Engineer: The target is a BFN domain-containing protein from Actinomycetota: MIQVEIVGVRIEMPSNQPLVLLKEQLGERHIPIWIGASEATAIALAEQGVVPPRPLTHDLLCGVVAALGHRIVRVNLTKVEDGVFFAELVFDDGTTVGSRASDAIAVAQRADCSIWAAEALVEEAGVLIADHDDDAETTDADAEAKERQVRQFREFLNDVEPEDFDK

The starting nanobody, numbered sequentially rather than by an antibody scheme, is: EVQLVESGGGLVQPGRSLTLSCAASGFISRPWTMGWYRQAPGKQRELVAAILGLSINYADSVKGRFTISRDNAKNSIYLQMNSLRPEDTALYYCAAQRLLSTEDPYWGQGTQVTVSS

Predicted complex (target, then binder):
Amino acid sequence: MIQVEIVGVRIEMPSNQPLVLLKEQLGERHIPIWIGASEATAIALAEQGVVPPRPLTHDLLCGVVAALGHRIVRVNLTKVEDGVFFAELVFDDGTTVGSRASDAIAVAQRADCSIWAAEALVEEAGVLIADHDDDAETTDADAEAKERQVRQFREFLNDVEPEDFDK
Amino acid sequence: EVQLVESGGGLVQPGRSLTLSCAASGFISRPWTMGWYRQAPGKQRELVAAILGLSINYADSVKGRFTISRDNAKNSIYLQMNSLRPEDTALYYCAAQRLLSTEDPYWGQGTQVTVSS
């Protein structure tokens, strides 16, 4: 098992679909995962420390676990099959529950637990992103790119209806 | 500079299958998202399927019927279209974009798929 961390949620053009990007904590490989709108919102809000006015489903899930006297102690990304990423929630008593990767990531943020990936998954699905340190011009183009990403994400959030959080 | 060439379009009967191919040429130095998009007459261009590494994104309308695959050695992607319907009639485009790029995607010229009796 290889520990990974959340780099962020991005809106990928031209499809305008949300993508979560994970990175090896002690390595350079990244795992890009296409995710749904509601999970993208949940992950992004937690990354920004934003508390929505109503509890999200992932908060409720963690609350139910705690009410039953247990904790989620880690999440594992276990495999990728036909472009679909599989995960499991691992409980303090050793119980595991299957999950979509997007939900497991959102849960890990709220449970404040580590995210792990199977070595085979990282080997198969991991990608290297080229380093651009020797590119001299990182000024106005980089700033515009960041502003475009922020604007795209704000537009994405504005399109998410309250009922999307209840689904 | 990247160039994309689609092939494999044609006229087919409903319920039949068709395979589209897209070959990329030019320099590729970073991970690339490649995908299939389609535009029917009078409609906007829409996603069909996209692939980045092993991560795949399908439009809901084609899940279970279409399969995207990639051959990195040939810099090519394929779209296996099964159980074709008249609603799948469109001009199908291949597209490519570098991960984390600020540039517009590269687009092919398109290949026509017509599904009719």
């Amino acid at each position: 098992m290889i520990q990974v961390e959340i780099v962020g949620v991005r809106i990928e053009m031209p499809s305008n679909q949300p993508l979560v990007l994970l990175k090896e904590q002690l390595g350079e490989r990244h795992i890009p995962i296409w995710i749904g709108a509601s999970e993208a919102t949940a992950i992004a809000l937690a990354e920004q420390g934003v508390v929505p006015p109503r509890p999200l489903t992932h908060d409720l899930l963690c609350g139910v676990v705690a009410a039953l006297g247990h904790r989620i102690v880690r999440v594992n990304l276990t495999k990728v099959e036909d472009g679909v990423f599989f995960a499991e929630l691992v409980f303090d008593d050793g119980t595991t529950v299957g999950s979509r990767a997007s939900d497991a990531i959102a849960v890990a943020q709220r449970a404040d637990c580590s995210i792990w990936a199977a070595e085979a998954l990282v080997e198969e699905a991991g990608v290297l992103i080229a380093d651009h340190d020797d590119d001299a011009e990182t000024t106005d183009a980089d700033a515009e790119a960041k502003e475009r990403q922020v604007r795209q994400f704000r537009e994405f959030l504005n399109d998410v209806e309250p009922e999307d959080f209840d689904k | 500079e990247v160039q994309l060439v689609e092939s494999g379009g044609g006229l087919v009967q409903p319920g039949r299958s068709l395979t589209l191919s897209c070959a990329a040429s030019g320099f590729i130095s970073r991970p690339w998202t490649m995908g299939w998009y389609r535009q029917a007459p009078g409609k906007q261009r829409e996603l069909v399927a996209a692939i980045l590494g092993l991560s795949i994104n399908y439009a809901d309308s084609v899940k279970g019927r279409f399969t995207i695959s990639r051959d990195n050695a040939k810099n090519s992607i394929y779209l296996q279209m099964n159980s074709l319907r008249p609603e799948d009639t469109a001009l199908y485009y291949c597209a490519a974009q570098r991960l984390l790029s600020t540039e517009d995607p590269y687009w092919g010229q398109g290949t026509q798929v017509t599904v009719s009796s």

Analyst: All structures and binding outcomes here are computed, and none is backed by experiment.

Engineer: Does glutamate in place of Leu52, in the binder's CDR2, strengthen, weaken or preserve binding?

Analyst: It weakens it greatly, by this estimate. Leu52 rests against the target's Pro32, whereas the variant has no reliable bound arrangement. A charge is probably hard to accommodate against that nonpolar ring. The starting design remains our reference.

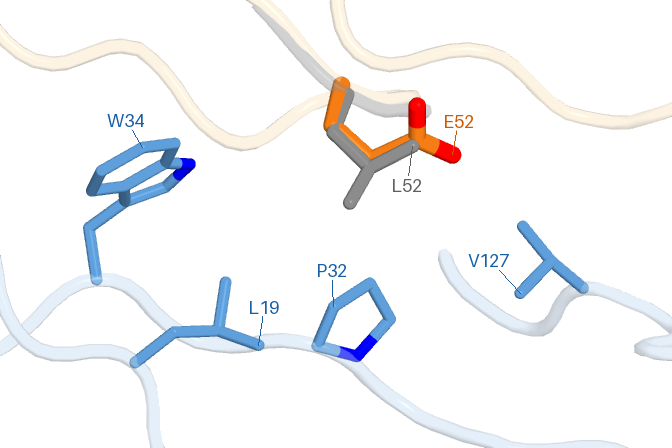
Glutamate (orange) in place of Leu52 (gray), with target residues Leu19, Pro32, Trp34 and Val127 in blue. The close-ups each come from a single predicted structure, whose polar contacts are dashed; the text follows the consensus of the predictions, so the two can differ.

Engineer: What is the expected effect of valine in place of Ser55, also in CDR2?

Analyst: It is expected to diminish binding sharply. Ser55 hydrogen-bonds to the backbone of target Pro32 and Trp34 and touches Phe85. With valine, the binder cannot be placed with confidence, plausibly because this branched side chain cannot form hydrogen bonds.

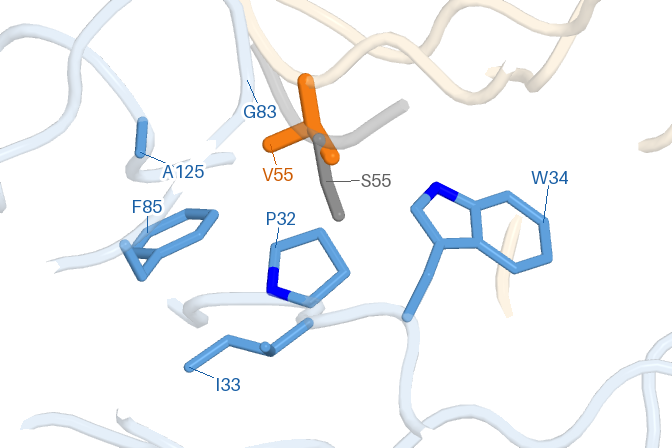
Valine in place of Ser55, with target Pro32, Trp34 and Phe85.

Engineer: Is binding enhanced by asparagine in place of Ser55?

Analyst: No, it is predicted to be essentially unaltered. Asparagine keeps the backbone hydrogen bonds and the contact with target Phe85, and also leans on Ile33 and Trp34. Binder Leu52 gains target Trp34, while binder Trp107 loses target Pro14. A compact polar substitute seems acceptable, but the reference keeps serine.

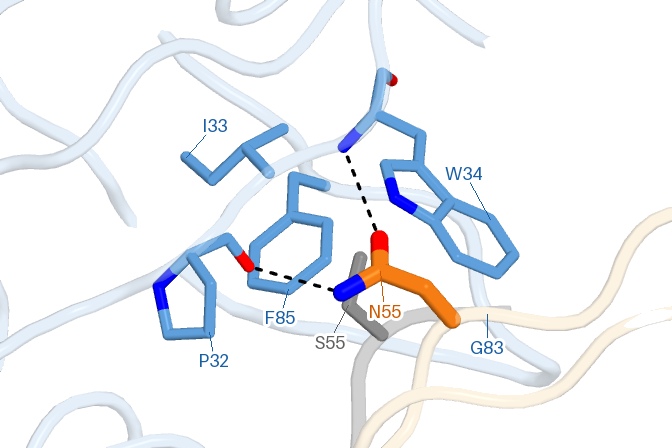
Asparagine in place of Ser55, with target Pro32, Ile33, Trp34 and Phe85.

Engineer: Does phenylalanine in place of Ser55 tend to improve or spoil binding?

Analyst: It tends to spoil it badly in the predictions, and no convincing complex emerges. The ring cannot replace serine's hydrogen bonds and is probably too large to sit so near the target's backbone.

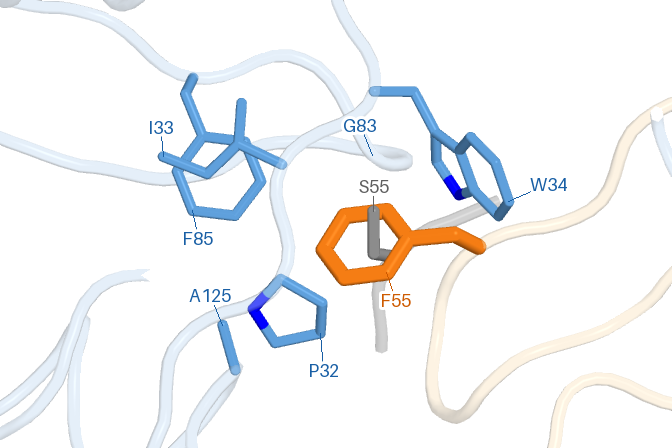
Phenylalanine in place of Ser55, with target Pro32, Trp34 and Phe85.

Engineer: What is your best estimate for leucine in place of Thr33, in CDR1?

Analyst: It weakens binding, by this estimate. Thr33 lies against target Trp34, and leucine keeps that contact while reaching Glu12. A larger, wholly nonpolar group may be a poor neighbor for that carboxylate, so an added contact need not help.

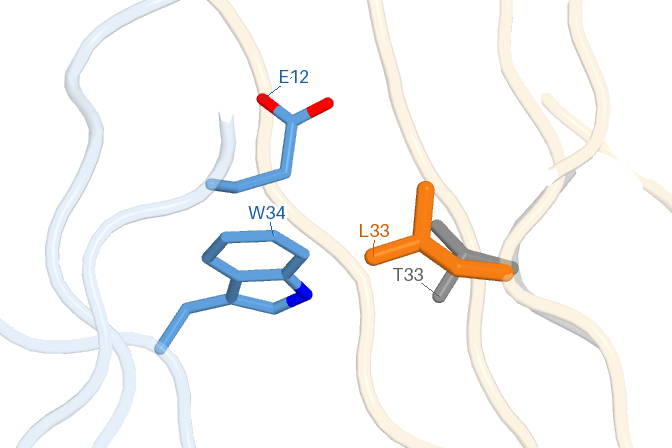
Leucine in place of Thr33, with target Glu12 and Trp34.

Engineer: What should I expect from asparagine in place of Ile56, in CDR2?

Analyst: It is expected to diminish binding. Ile56 sits against Gly83 in a target loop, while asparagine only grazes Trp34, Asp82 and Gly83. A salt bridge appears between binder Arg98 and target Asp135, but apparently does not make up for the looser fit.

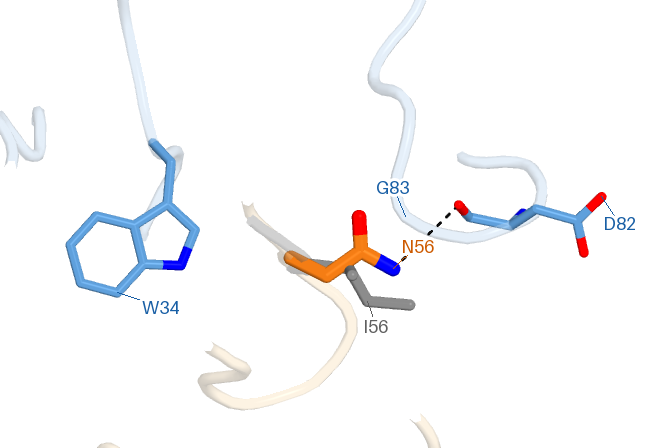
Asparagine in place of Ile56, with target Trp34, Asp82 and Gly83.

Engineer: Is binding enhanced by alanine in place of Leu54, in CDR2?

Analyst: Yes, greatly enhanced in the prediction. Alanine touches the same target residues as leucine, Val80, Glu124 and Ala125, although binder Ser55 loses its hydrogen bond to target Pro32. The contacts alone do not explain the gain; perhaps leucine crowds this spot between a strand and a helix. This variant becomes the reference.

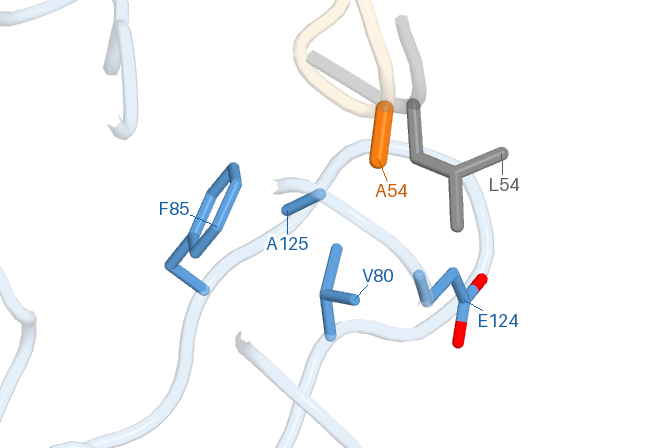
Alanine in place of Leu54, with target Val80, Glu124 and Ala125.

Engineer: On that reference, does tryptophan in place of Ser55 improve or spoil binding?

Analyst: It severely spoils predicted binding. Serine here hydrogen-bonds to the backbone of target Trp34 and nestles against Trp34 and Phe85. The variant has no dependable placement, which suggests the same problem of bulk as with phenylalanine.

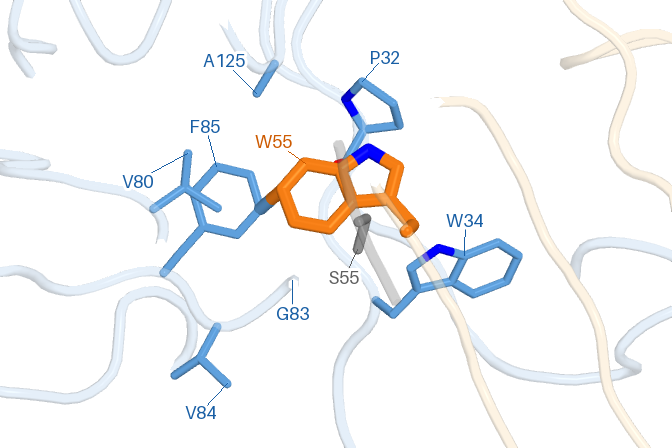
Tryptophan in place of Ser55, with target Pro32, Trp34 and Phe85.

Engineer: Would lysine in place of Ser55 strengthen, weaken or preserve binding?

Analyst: It weakens it greatly, by this estimate. Serine's contacts with target Trp34 and Phe85 give way to an uncertain complex. Lysine can donate hydrogen bonds, but it is long and charged, so I infer that this site needs a short, neutral polar group.

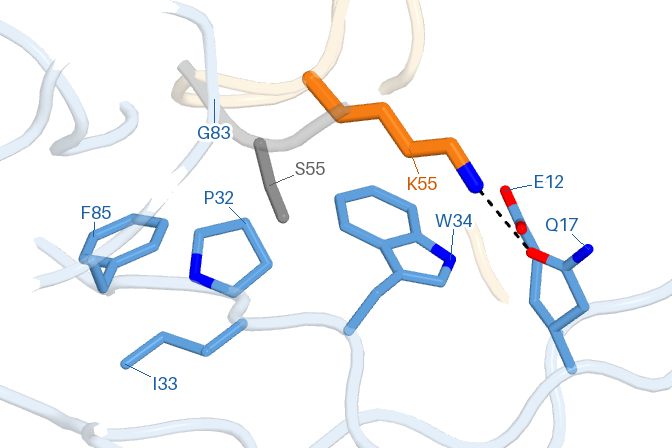
Lysine in place of Ser55, with target Glu12, Trp34 and Phe85.

Engineer: What is the expected effect of valine in place of Ile56?

Analyst: It is expected to diminish binding. Valine still meets target Gly83, and binder Ser55 regains its bond to target Pro32, but binder Pro31 loses target Ile129. Together with the asparagine result, this suggests that isoleucine's fuller nonpolar shape matters.

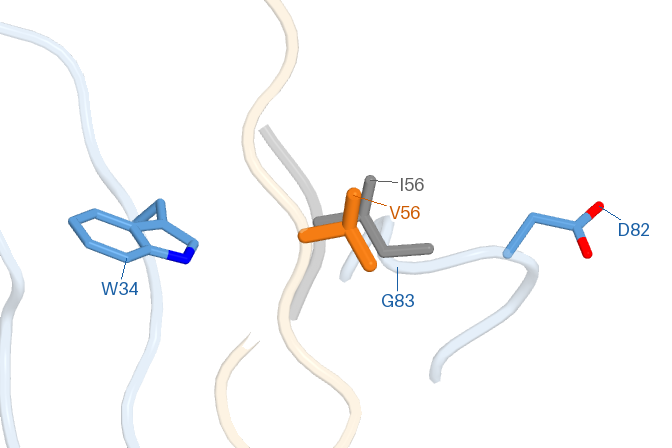
Valine in place of Ile56, with target Trp34, Asp82 and Gly83.

Engineer: Is binding enhanced by histidine in place of Gln97, in CDR3?

Analyst: Yes, predicted binding is enhanced. Both side chains contact target Met13, and binder Pro105 now reaches that methionine too. The flat ring may give it a better surface to rest on. His97 joins Ala54 in the reference.

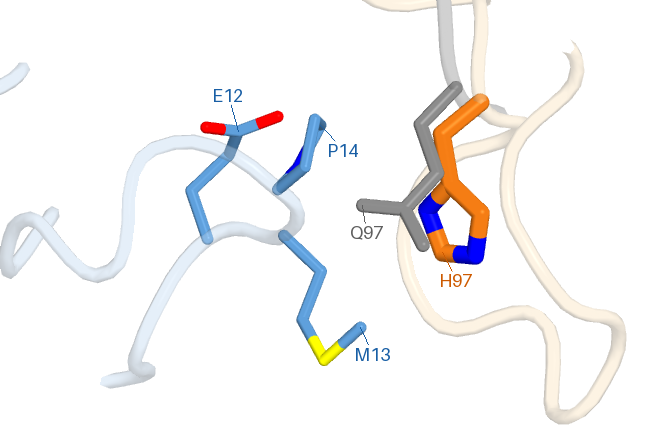
Histidine in place of Gln97, with target Glu12, Met13 and Pro14.

Engineer: Does isoleucine in place of Pro31, in CDR1, tend to improve or spoil binding?

Analyst: It tends to improve it, as modelled. Proline touches target Val127, Leu128 and Ile129, and isoleucine keeps Val127 and Ile129. Next door, binder Arg30 gains hydrogen bonds to the backbone of target Glu124 and Gly126, plus contact with Val127. Removing proline's constraint may let CDR1 settle differently. Ile31 is carried forward.

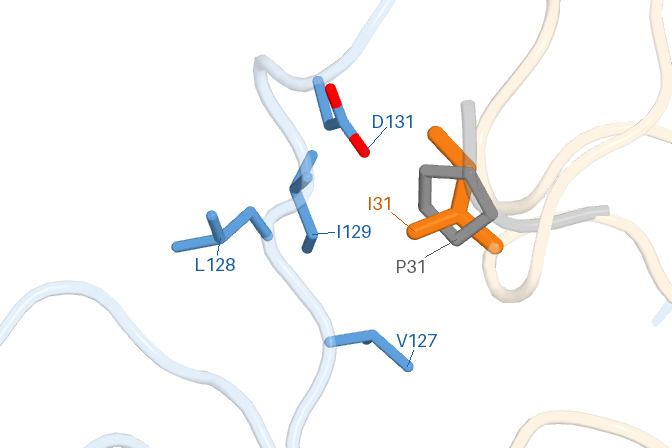
Isoleucine in place of Pro31, with target Val127, Leu128 and Ile129.

Engineer: What is your estimate for leucine in place of Ile31?

Analyst: It preserves binding, by this estimate. Leucine stays on target Ile129 but lets go of Val127, so that contact appears dispensable. The reference keeps isoleucine.

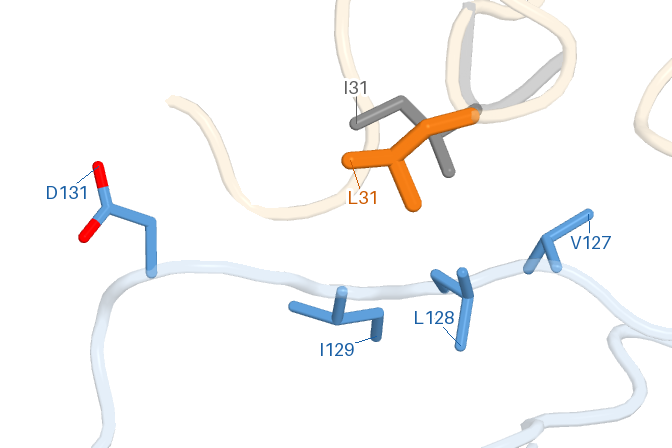
Leucine in place of Ile31, with target Val127, Leu128 and Ile129.

Engineer: What effect is expected from glycine in place of Leu100, in CDR3?

Analyst: It is expected to have essentially none. Leu100 lies against target Arg10, while glycine only brushes Ala145 and Gln149. Binder Ala50 also loses target Trp34, and binder Leu99 loses target Ile129. The side chain at 100 seems to contribute little, though it stays in the reference.

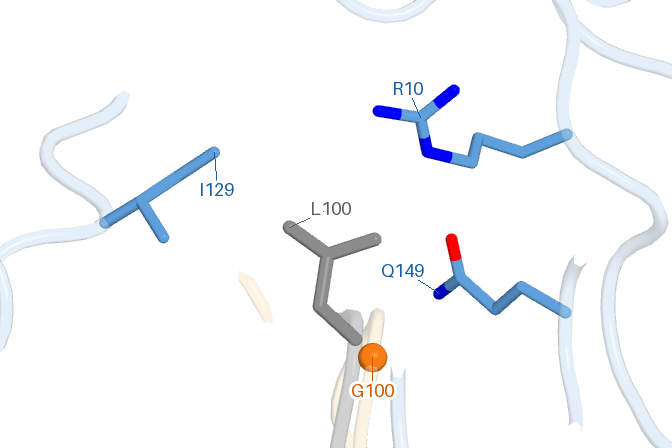
Glycine in place of Leu100, with target Arg10, Ile129 and Gln149.

Engineer: Is binding enhanced by glycine in place of Ile31?

Analyst: No, it is essentially unaltered in the prediction. Isoleucine's contacts with target Val127 and Ile129 give way to faint ones with Val127 and Leu128. Since glycine, leucine and isoleucine fare alike, the earlier gain probably owes more to losing proline than to adding a particular side chain. Ile31 stays.

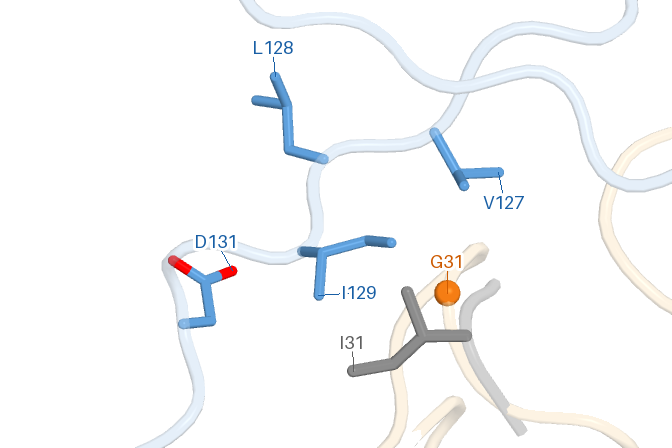
Glycine in place of Ile31, with target Val127, Leu128 and Ile129.

Engineer: Does tyrosine in place of Leu52 tend to improve or spoil binding?

Analyst: It tends to spoil it badly, as computed. Tyrosine keeps leucine's contacts with target Pro32 and Trp34 and adds Leu19. However, binder Thr33 and Ala50 come away from target Trp34, and binder Leu99 from target Ile129. The larger ring may wedge the surrounding surfaces apart.

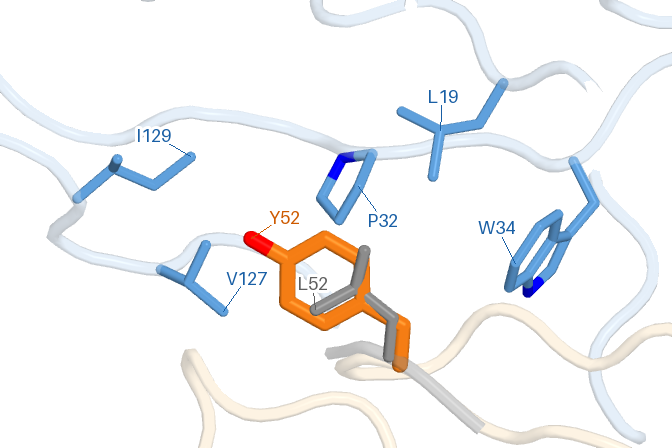
Tyrosine in place of Leu52, with target Leu19, Pro32, Trp34 and Ile129.

Engineer: Does phenylalanine in place of Leu100 strengthen, weaken or preserve binding?

Analyst: It preserves it, by this estimate. The ring retains target Arg10 and adds Leu21, Ile129 and Gln149, while binder Leu99 loses target Ile129. Neither enlarging nor removing this side chain makes much difference, and the mutation is not kept.

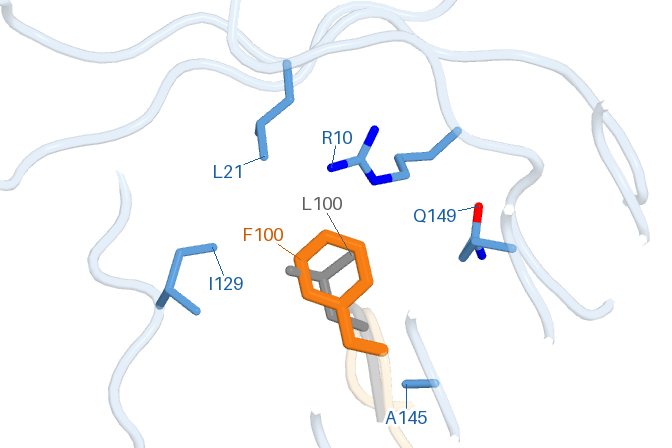
Phenylalanine in place of Leu100, with target Arg10, Leu21, Ile129 and Gln149.

Engineer: What is the expected effect of aspartate in place of Thr102, in CDR3?

Analyst: It is expected to have no appreciable effect. Threonine rests on Ala145 in a target helix, whereas aspartate only skims Ala145 and Arg148. No salt bridge appears despite the nearby positive charge, and the reference is unchanged.

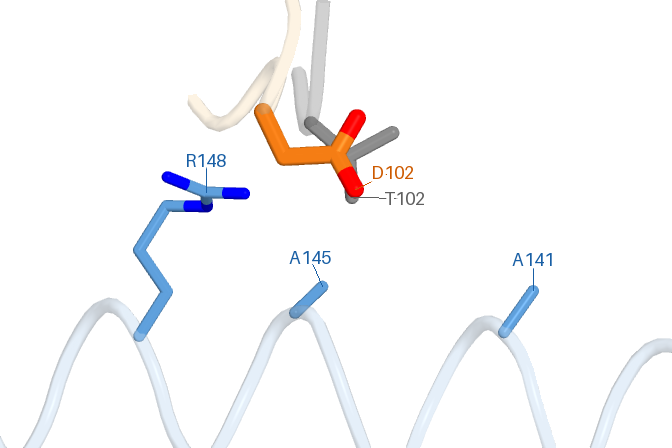
Aspartate in place of Thr102, with target Ala141, Ala145 and Arg148.

Engineer: Which design ranks best overall?

Analyst: The one with isoleucine in place of Pro31, alanine in place of Leu54 and histidine in place of Gln97. Its interface is modelled with confidence, and its predicted binding is far better than the starting design's. Its sequence is: EVQLVESGGGLVQPGRSLTLSCAASGFISRIWTMGWYRQAPGKQRELVAAILGASINYADSVKGRFTISRDNAKNSIYLQMNSLRPEDTALYYCAAHRLLSTEDPYWGQGTQVTVSS

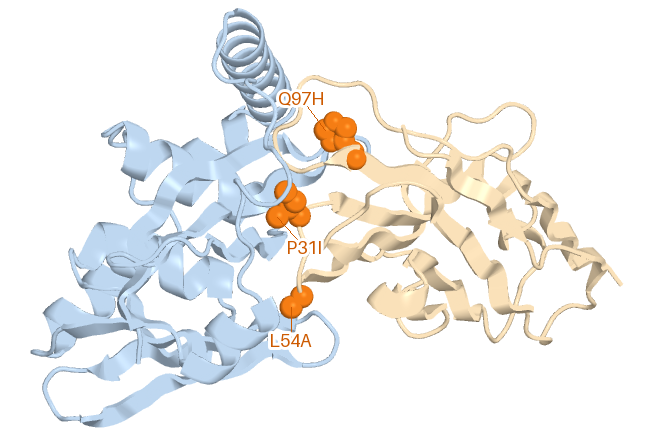
The whole final complex, with the target pale blue, the binder pale orange and binder Ile31, Ala54 and His97 as orange spheres.

Engineer: What does this target want from a binder?

Analyst: The predictions favor a closely fitted CDR2 around the target's Pro32, Trp34 and Phe85. On the binder, that means a medium nonpolar leucine at 52, a small alanine at 54, serine or asparagine at 55 to hydrogen-bond to the target's backbone, and isoleucine at 56 against target Gly83.

In CDR1, they favor threonine at 33, which in the final model hydrogen-bonds to target Glu12, and isoleucine, leucine or glycine over proline at 31, beside the binder's backbone-binding Arg30. Histidine at 97 suits target Met13, while the binder's framework residues Tyr37, Leu47 and Trp107 cover target Pro14 and Ser15, though no variant tests them. Binder positions 100 and 102 tolerate the mutations tried.

The predictions argue most strongly against glutamate or tyrosine at 52, leucine at 54, and nonpolar, bulky or long charged side chains at 55. They also disfavor leucine at 33 and valine or asparagine at 56. Across these variants, a fitting size and chemistry appear to matter more than touching more of the target.